Nanobody swaps against an archaeal adenylyltransferase/cytidyltransferase family protein

The target is an adenylyltransferase/cytidyltransferase family protein from an unclassified member of Candidatus Micrarchaeota, and the sequence shown may be one domain of it: MKETLKRLIILEIKEDGISPKTHSSLPENEKKLLFEKNGRFFVKPGERKKIRVVATGGVFDIIHLGHVYTLKMAKELGDLLVVVVASDKHTSGRKKLAHNEDERRQLVESVRHVDLAIIGEENKKKTVGRIKPDVIAFGYDQKPEFEGMAEIVRIESAYKPEVLKSRKILETI
The starting binder is a nanobody, numbered here sequentially from its first residue: QVQLQESGGGLVQAGGSLRLSCAASGNISSTYTMGWYRQAPGKEREFVAAIFGNGDTNYADSVKGRFTISRDNAKNTVYLQMNSLKPEDTAVYYCASLTKGYWGQGTQVTVSS

This is the structural model for those sequences.
């Protein structure tokens, strides 16, 4: 049951509402967990609340153990971890990156603790509304946002202080 | 700022029980997510339990059914009830306010066989 709900929630987030085409391919026992709104399908609220969704965000250009630790801590707070990867547009005026946004998304999604990685949208509030997280996790050096939309938690970024002295700190959504 | 102080640790025989307390020196809102973590010598700090602002709880698989996290908002205190203790539970236990990123100094729990 939990694994089925997690898979359906992943589909809902990936497609910003499950498309009619994807919906038509689902088994009947899964379709009954969904409701239709404006031509798209969503996990029923009563079913969705059985899964604690955690969201966190960052650039994730070159992944190191500090990132893995932070993602592990975020995952420990719920059942499903969704990571929002900063778009190339959001990062273009800062620092040259080794990887484009889709490469960074794929790299993050390969981390053991991550259930889904998506590219952040231009409107950050829209991205949060798409995920519908129960918890949003921020690094200690990030400014918390979206109060009232989810439980806000801060994640300690220091895995082993002597190892992490020169490492990038995980950024929030 | 909030300072967190753990207490209730000590030496206990396997199968025994302990109750850890985490007192906050400042106001912790009932909406704060509070948690317990532990670290054994030579190991990474690991998650034990969390209690969320809405009262929901989450537990590591290794402690489910044996440990219970709770809070008393009137006393500004979070508890960890630890039953059926095993030598593998030996660690320093840390209380944390995950909402604010505050951590306590830890309390030692030693479970003898």
């Amino acid at each position: 049951m939990k694994e089925t709900l997690k898979r359906l929630i992943i589909l809902e987030i990936k497609e910003d509402g499950i498309s009619p085409k994807t919906h038509s391919s689902l088994p009947e026992n899964e379709k009954k967990l969904l409701f239709e709104k404006n031509g798209r399908f969503f996990v029923k609220p009563g079913e969705r609340k059985k899964i604690r969704v955690v969201a966190t965000g960052g650039v994730f250009d070159i992944i190191h153990l500090g990132h893995v630790y932070t993602l592990k801590m975020a995952k420990e707070l719920g059942d499903l971890l969704v990571v929002v990867v900063a778009s190339d547009k959001h990062t273009s005026g800062r620092k040259k990156l080794a990887h484009n946004e889709d490469e960074r998304r794929q790299l993050v999604e390969s981390v053991r603790h991550v259930d889904l990685a998506i590219i952040g949208e231009e409107n950050k509030k829209k991205t949060v509304g798409r995920i519908k997280p129960d918890v949003i996790a921020f690094g200690y050096d990030q400014k918390p946002e979206f109060e009232g939309m989810a439980e806000i938690v801060r994640i300690e970024s220091a895995y082993k202080p002597e190892v992490l002295k020169s490492r990038k700190i995980l950024e929030t959504i | 700022q909030v300072q967190l102080q753990e207490s209730g640790g000590g030496l206990v025989q396997a199968g025994g029980s302990l109750r850890l307390s985490c007192a906050a020196s400042g106001n912790i809102s009932s909406t704060y997510t509070m948690g317990w973590y532990r670290q054994a010598p030579g190991k990474e700090r690991e998650f034990v339990a969390a209690i969320f602002g809405n009262g929901d709880t989450n537990y590591a698989d290794s402690v489910k059914g044996r440990f219970t996290i709770s809070r008393d908002n009137a006393k500004n205190t979070v508890y960890l009830q630890m039953n059926s203790l095993k030598p593998e539970d030996t660690a320093v236990y840390y209380c944390a306010s995950l909402t604010k990123g505050y951590w306590g100094q830890g309390t030692q729990v030693t479970v003898s066989s």
Structures and binding effects alike are computed from structure-based predictions in this document; none of them has been measured.

Trial 1 makes the swap F52P in the starting design, which is the best design so far, and it is predicted to be severely damaging. F52 sits in CDR2, where its ring is modelled against the target's R52, L77, V135 and E151. With P52 the prediction settles on no reliable placement, so there are no new contacts to compare. A likely reason is size: proline is much smaller than phenylalanine and cannot fill the same space. The starting design is kept.

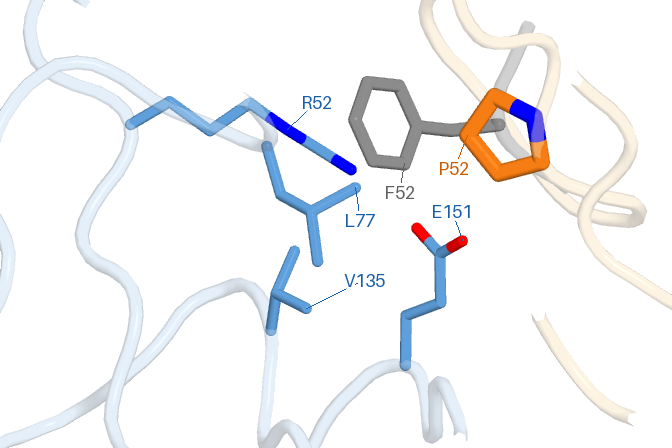
Close-up of F52P, with the old side chain in gray, the new one in orange and the target's R52, L77, V135 and E151 in blue. Dashes in these pictures mark polar contacts in a single prediction; only those that persist from model to model count as bonds in the text.

Trial 2 tries F52Y at the same CDR2 position, and predicted affinity again falls steeply. Tyrosine keeps the aromatic ring and adds a hydroxyl group, yet the model finds no dependable pose for it. The ring of F52 is packed among the target's R52, L77, V135 and E151, and the extra polar group may be poorly accommodated there. That is an inference, since no trustworthy contacts exist for Y52. F52 stays.

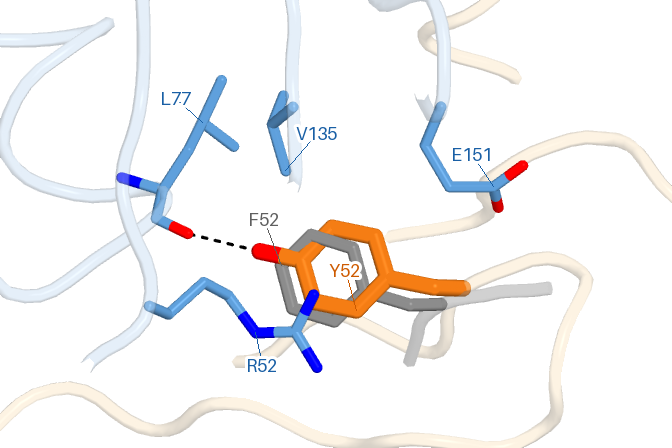
Close-up of F52Y, with the target's R52, L77, V135 and E151 drawn.

Trial 3 is the swap T99Q in CDR3, and it is predicted to bind far more weakly than the best design so far. T99 makes only slight contact with the target's I152, V153 and R154, so there is little obvious interaction to lose. Q99 leaves the binder without a confident placement. Glutamine is longer than threonine, and its bulk may not fit so close to the target, but the contacts do not account for the size of the drop. The swap is dropped.

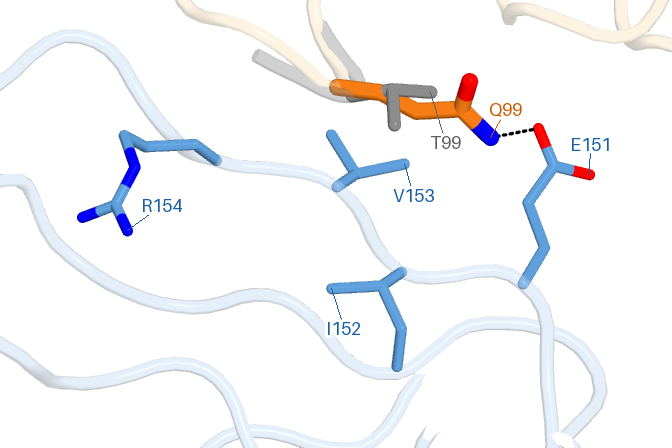
Close-up of T99Q, with the target's E151, I152, V153 and R154 drawn.

Trial 4 replaces a neighbouring CDR3 residue with L98I, a swap predicted to be highly damaging. In the best design so far, the backbone of L98 hydrogen-bonds with the backbone of the target's R154. No reliable pose emerges with I98, so the fate of that bond is unknown. Leucine and isoleucine match in size and greasiness, which leaves their different branching as a possible cause, though only a tentative one. L98 remains.

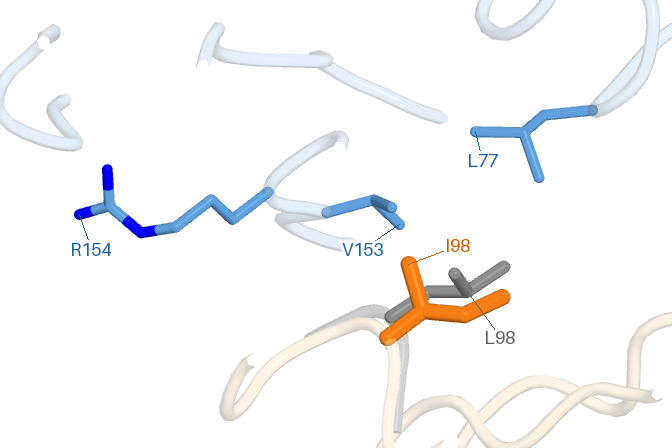
Close-up of L98I, with the target's L77, V153 and R154 drawn.

Trial 5 tests N58L, near the end of CDR2, and the swap is predicted to be tolerated, with affinity about unchanged. The side chain of N58 hydrogen-bonds to the backbone of the target's E76. L58 cannot make such a bond; it rests instead on the target's Y69 and A158, in a pose that differs from the earlier one. Greasy contact may be making up for the lost polar one, but because the whole binder has shifted, this is not a clean comparison of two side chains. With no predicted gain, the best design so far keeps N58.

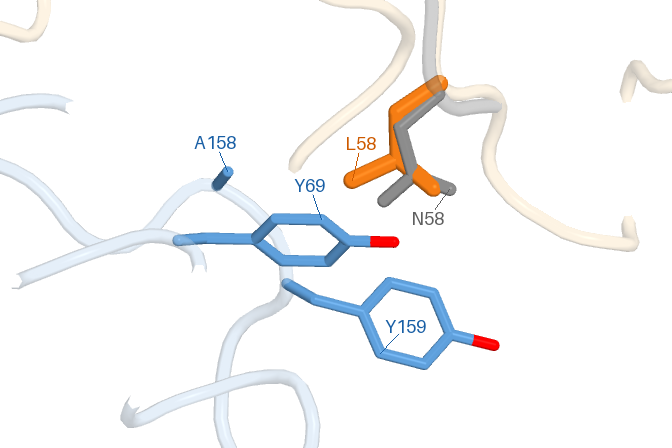
Close-up of N58L, with the old binder laid onto the new pose and the target's Y69, A158 and Y159 drawn.

Trial 6 returns to CDR2 with F52L, and the design is predicted to bind much more weakly. Leucine is greasy like phenylalanine but smaller, and it has no aromatic ring to set against the target's R52, L77, V135 and E151. The model does not place L52 with any confidence. Taken with the Y52 result, this suggests that neither greasiness alone nor a ring alone is enough here. F52 is retained.

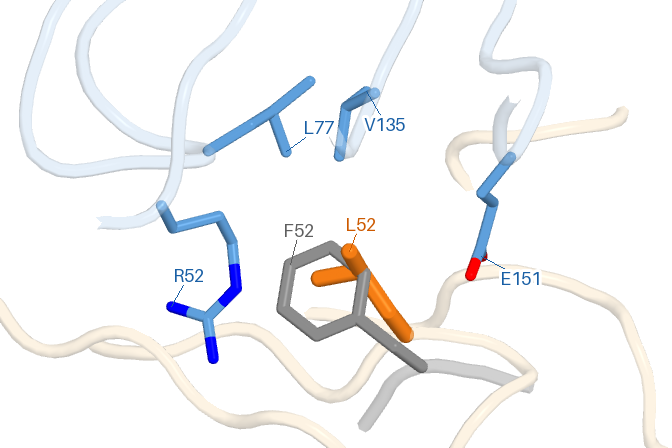
Close-up of F52L, with the target's R52, L77, V135 and E151 drawn.

Trial 7 makes the swap G53W, also in CDR2, and it is predicted to be strongly damaging. G53 has no side chain to offer; its contribution is a hydrogen bond from its own backbone to the target's E151. Tryptophan, the largest side chain, yields no convincing pose. Its bulk probably cannot be housed where the loop runs this close to the target. G53 stays in the best design so far.

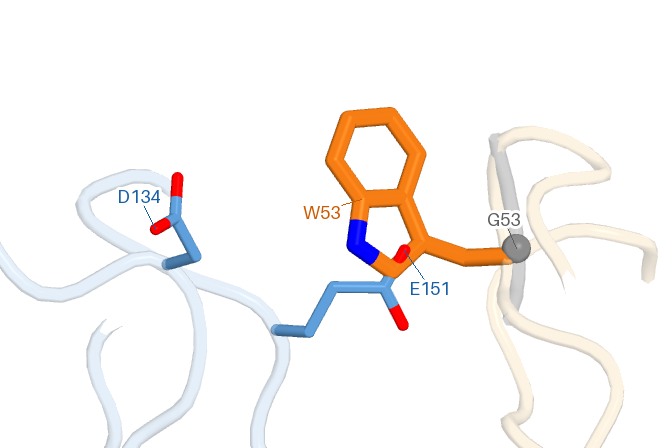
Close-up of G53W, with the variant laid onto the earlier design's pose and the target's D134 and E151 drawn.

Trial 8 moves to CDR1 with T33K, and predicted affinity falls by a large margin. The side chain of T33 hydrogen-bonds to the target's E151 and also rests against V153. Lysine carries a positive charge that could in principle attract E151, yet the model finds no firm placement for K33. The longer side chain may simply be too big for a spot that suits compact threonine. T33 is kept.

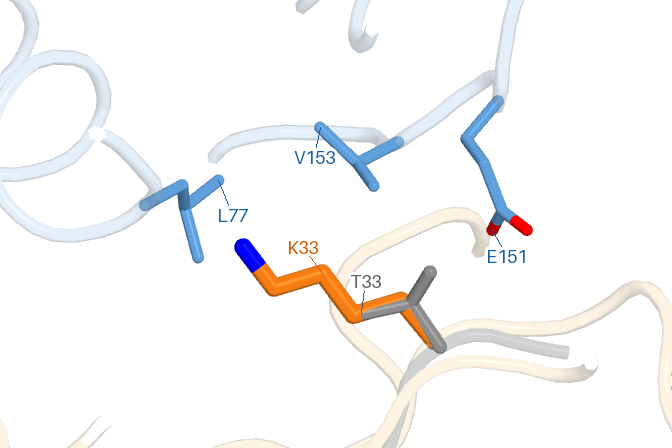
Close-up of T33K, with the variant laid onto the earlier design's pose and the target's L77, E151 and V153 drawn.

Trial 9 makes the swap Y32D, next door in CDR1, and it is predicted to be advantageous. Neither Y32 nor D32 holds a steady contact with the target, so the gain cannot be read from this side chain directly. The one recorded change lies elsewhere: the binder's framework residue W103 gains a hydrogen bond to the target's Y140. How a small, negatively charged residue at position 32 would bring that about is not clear from the contacts. Y32D is carried forward, and the best design so far now has D32.

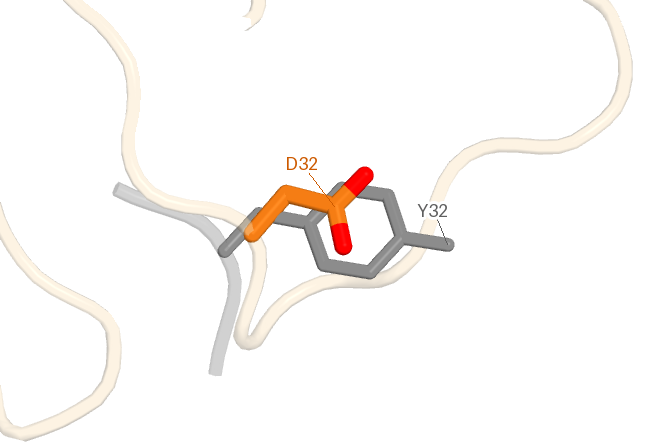
Close-up of Y32D, where no target residue is close enough to be drawn.

Trial 10 repeats L98I, this time alongside D32, and the swap is again predicted to be highly damaging. In this background L98 packs on the target's V153 as well as pairing backbone to backbone with R154. I98 once more gives no dependable pose. The same result in two backgrounds strengthens the case for leucine, although the cause, perhaps side-chain shape, remains a guess. L98 stays.

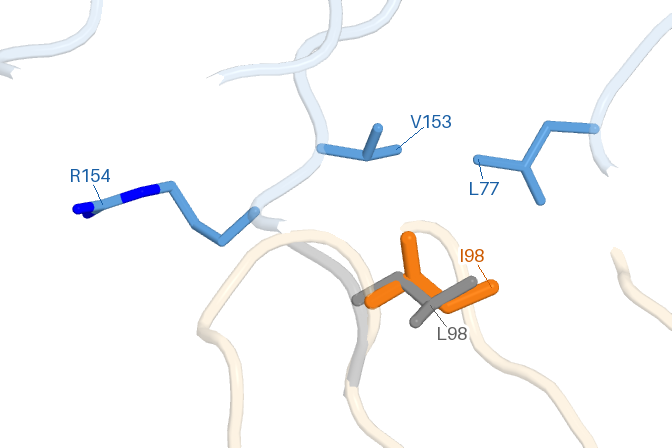
Close-up of L98I, with the variant laid onto the earlier design's pose and the target's L77, V153 and R154 drawn.

Trial 11 is the swap A50Y, at the start of CDR2, and it is predicted to bind far more weakly. A50 only brushes the target's L77, so alanine itself supplies little contact. Tyrosine is far larger, and with it the model loses any confident placement. The likeliest reading is that there is no room for a big side chain here. A50 remains in the best design so far.

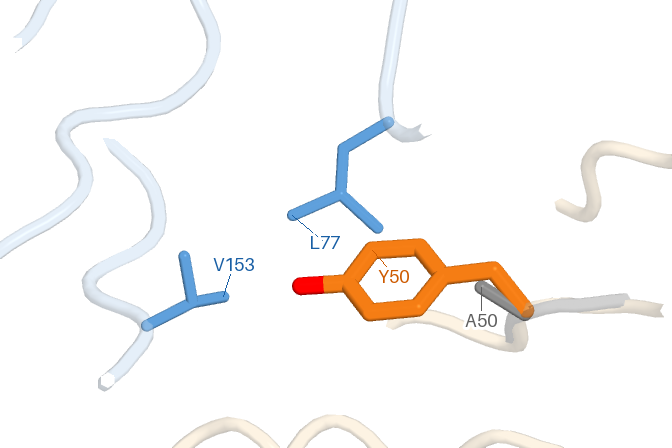
Close-up of A50Y, with the variant laid onto the earlier design's pose and the target's L77 and V153 drawn.

Trial 12 puts a charge at the CDR2 aromatic position with F52R, and the predicted effect is severely damaging. F52 still packs against the target's R52, L77, V135 and E151 in this background. Arginine would bring a positive charge close to the target's own positively charged R52, and repulsion between them may contribute. No reliable pose exists to confirm it. F52 is kept.

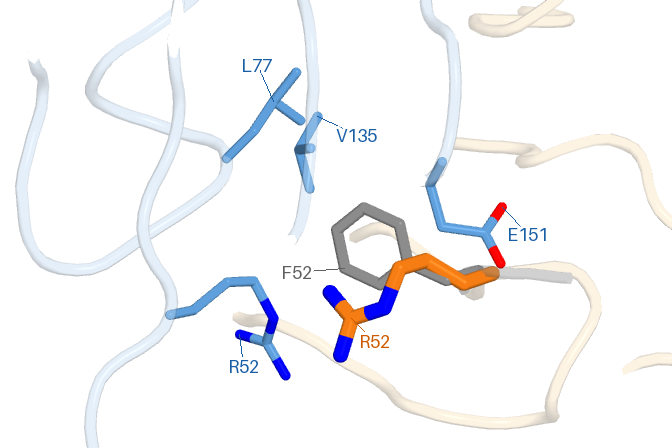
Close-up of F52R, with the variant laid onto the earlier design's pose and the target's R52, L77, V135 and E151 drawn.

Trial 13 tests A50F, and predicted affinity drops sharply. Phenylalanine is close to tyrosine in size but lacks the hydroxyl group, so the failure of Y50 need not be blamed on polarity. F50 also leaves the pose unsettled, and bulk beside the target's L77 is the simplest explanation that fits both swaps. A50 stays.

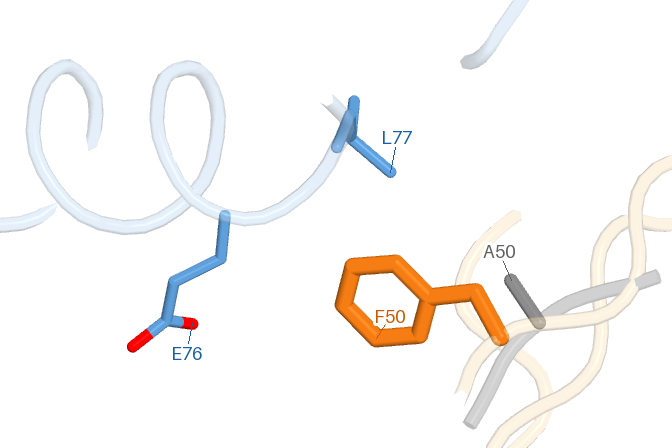
Close-up of A50F, with the target's E76 and L77 drawn.

Trial 14 makes the swap N58R in CDR2, and the design is predicted to bind more tightly. N58 has a single hydrogen bond, from its side chain to the backbone of the target's E76. R58 keeps that bond, adds one to the backbone of G78, packs on L77 and G78, and forms a salt bridge with D79. Arginine's length and positive charge plausibly suit this stretch, where a negatively charged aspartate lies within reach. N58R is carried forward, so the best design so far now has both D32 and R58.

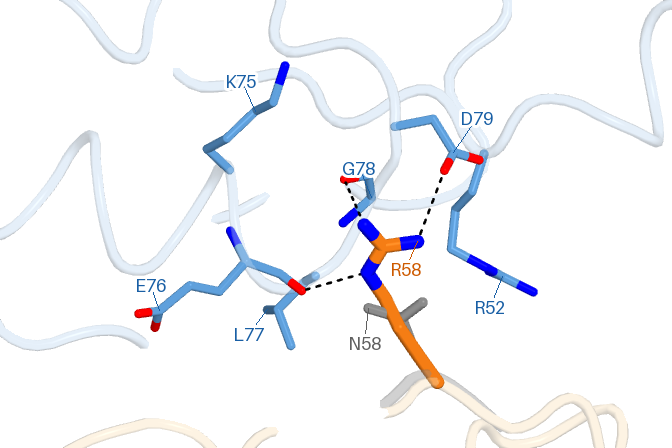
Close-up of N58R, with the target's R52, K75, E76, L77, G78 and D79 drawn.

Trial 15 is the swap G101R in CDR3, and it is predicted to be damaging. G101 makes only faint contact with the target's Y140 and R154. R101 gains a good deal on paper: side-chain hydrogen bonds to the backbone of G139, Y140 and I155, and packing on Y140 and R154. It also sets its positive charge close to that of R154, and this repulsion may outweigh the new contacts. G101 is retained.

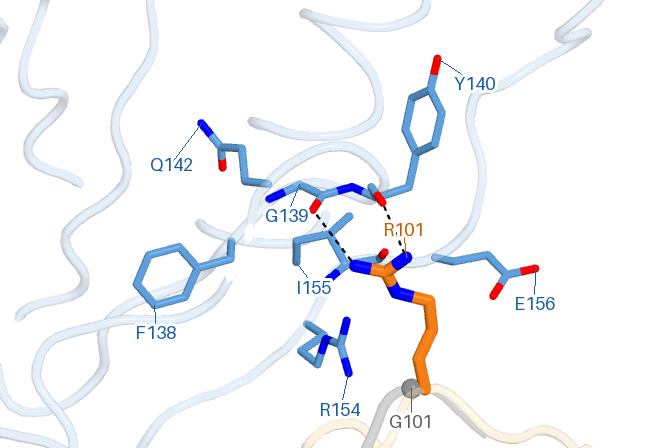
Close-up of G101R, with the target's F138, G139, Y140, Q142, R154, I155 and E156 drawn.

Trial 16 revisits position 58 with R58T, and the swap is predicted to weaken binding greatly. Threonine is short and uncharged. T58 only grazes the target's E76 and L77, while the hydrogen bonds to the backbone of E76 and G78 and the salt bridge with D79 all disappear. The binder's T33 also loses its hydrogen bond to E151, so the damage is not confined to one side chain. The loss of reach and charge is a reasonable main cause. R58 stays.

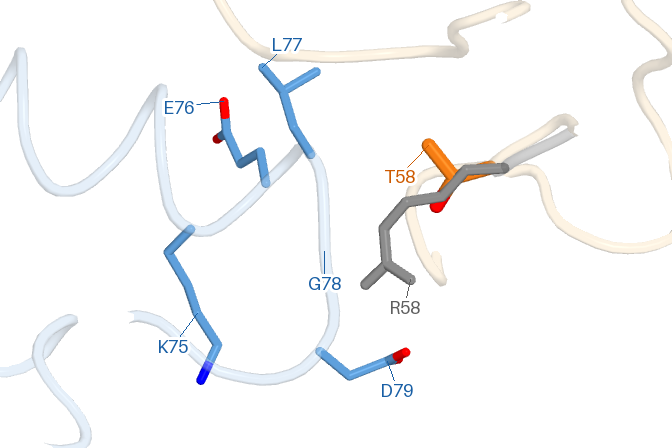
Close-up of R58T, with the target's K75, E76, L77, G78 and D79 drawn.

Trial 17 makes the swap G53F in CDR2, and it is predicted to be tolerated, leaving affinity much the same. The backbone hydrogen bond from position 53 to the target's E151 survives, and the neighbouring F52 gains packing on E151. That bond never depended on a side chain, which may be why the change costs little. W53 fared far worse, but in the starting design, so the difference could come from the side chain or from the background. The best design so far keeps G53.

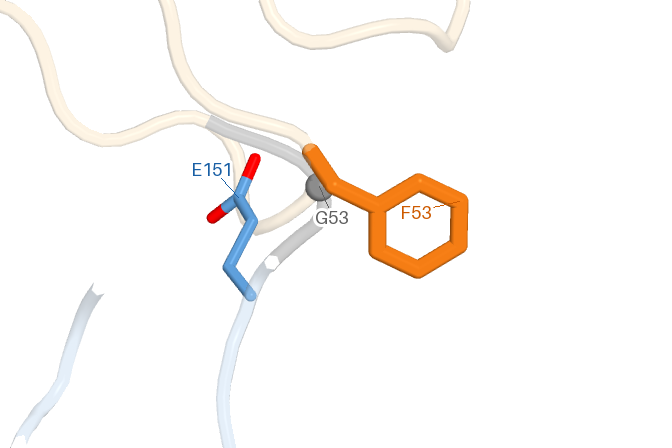
Close-up of G53F, with the target's E151 drawn.

Trial 18 tests D56N, also in CDR2, and it is predicted to bind more weakly. D56 forms a salt bridge with the target's R52. Asparagine is nearly the same size but has no charge, and N56 scarcely meets R52. The binder's W103 gains a hydrogen bond to the target's E156, which evidently does not make up the predicted shortfall. Loss of the charge pairing is the likely reason. D56 remains.

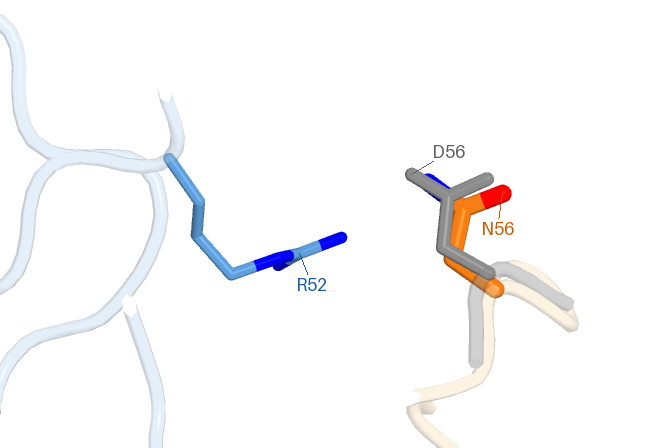
Close-up of D56N, with the target's R52 drawn.

The overall best is therefore the starting design with Y32D and N58R, predicted to bind far more tightly than the start, with moderate confidence in its modelled interface: QVQLQESGGGLVQAGGSLRLSCAASGNISSTDTMGWYRQAPGKEREFVAAIFGNGDTRYADSVKGRFTISRDNAKNTVYLQMNSLKPEDTAVYYCASLTKGYWGQGTQVTVSS

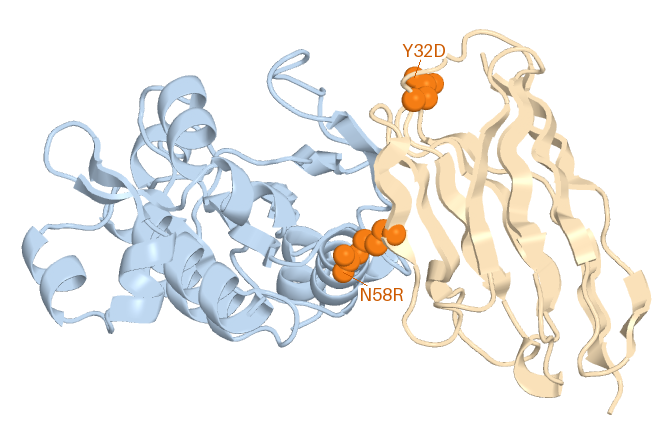
The whole final complex, with the target in pale blue, the binder in pale orange and the side chains that differ from the start as orange spheres.

What this target wants, as far as the predictions favor anything, is a close-fitting CDR2 with charges in the right places. Position 52 calls for phenylalanine: proline, tyrosine, leucine and arginine are all predicted to fail there. Position 58 favors a long, positively charged arginine that can reach D79 and the backbone of E76 and G78; threonine is much poorer in its place, and leucine, tried only in the starting design, brings a different pose and no gain. Position 56 favors a negative charge to pair with the target's R52. Position 50 should stay small, since both large aromatics fail. Position 53 gives its backbone to E151, and its tolerance of side chains is uncertain, with phenylalanine accepted in one background and tryptophan rejected in another.

In CDR1, a compact threonine at 33 suits E151 and V153, and aspartate at 32 helps for reasons the contacts leave open. In CDR3, leucine at 98 is favored over isoleucine in two backgrounds, and threonine at 99 over glutamine. The predictions advise against bulk where the loops run close to the target, and against new positive charge beside the target's R52 or R154, even when it brings extra hydrogen bonds.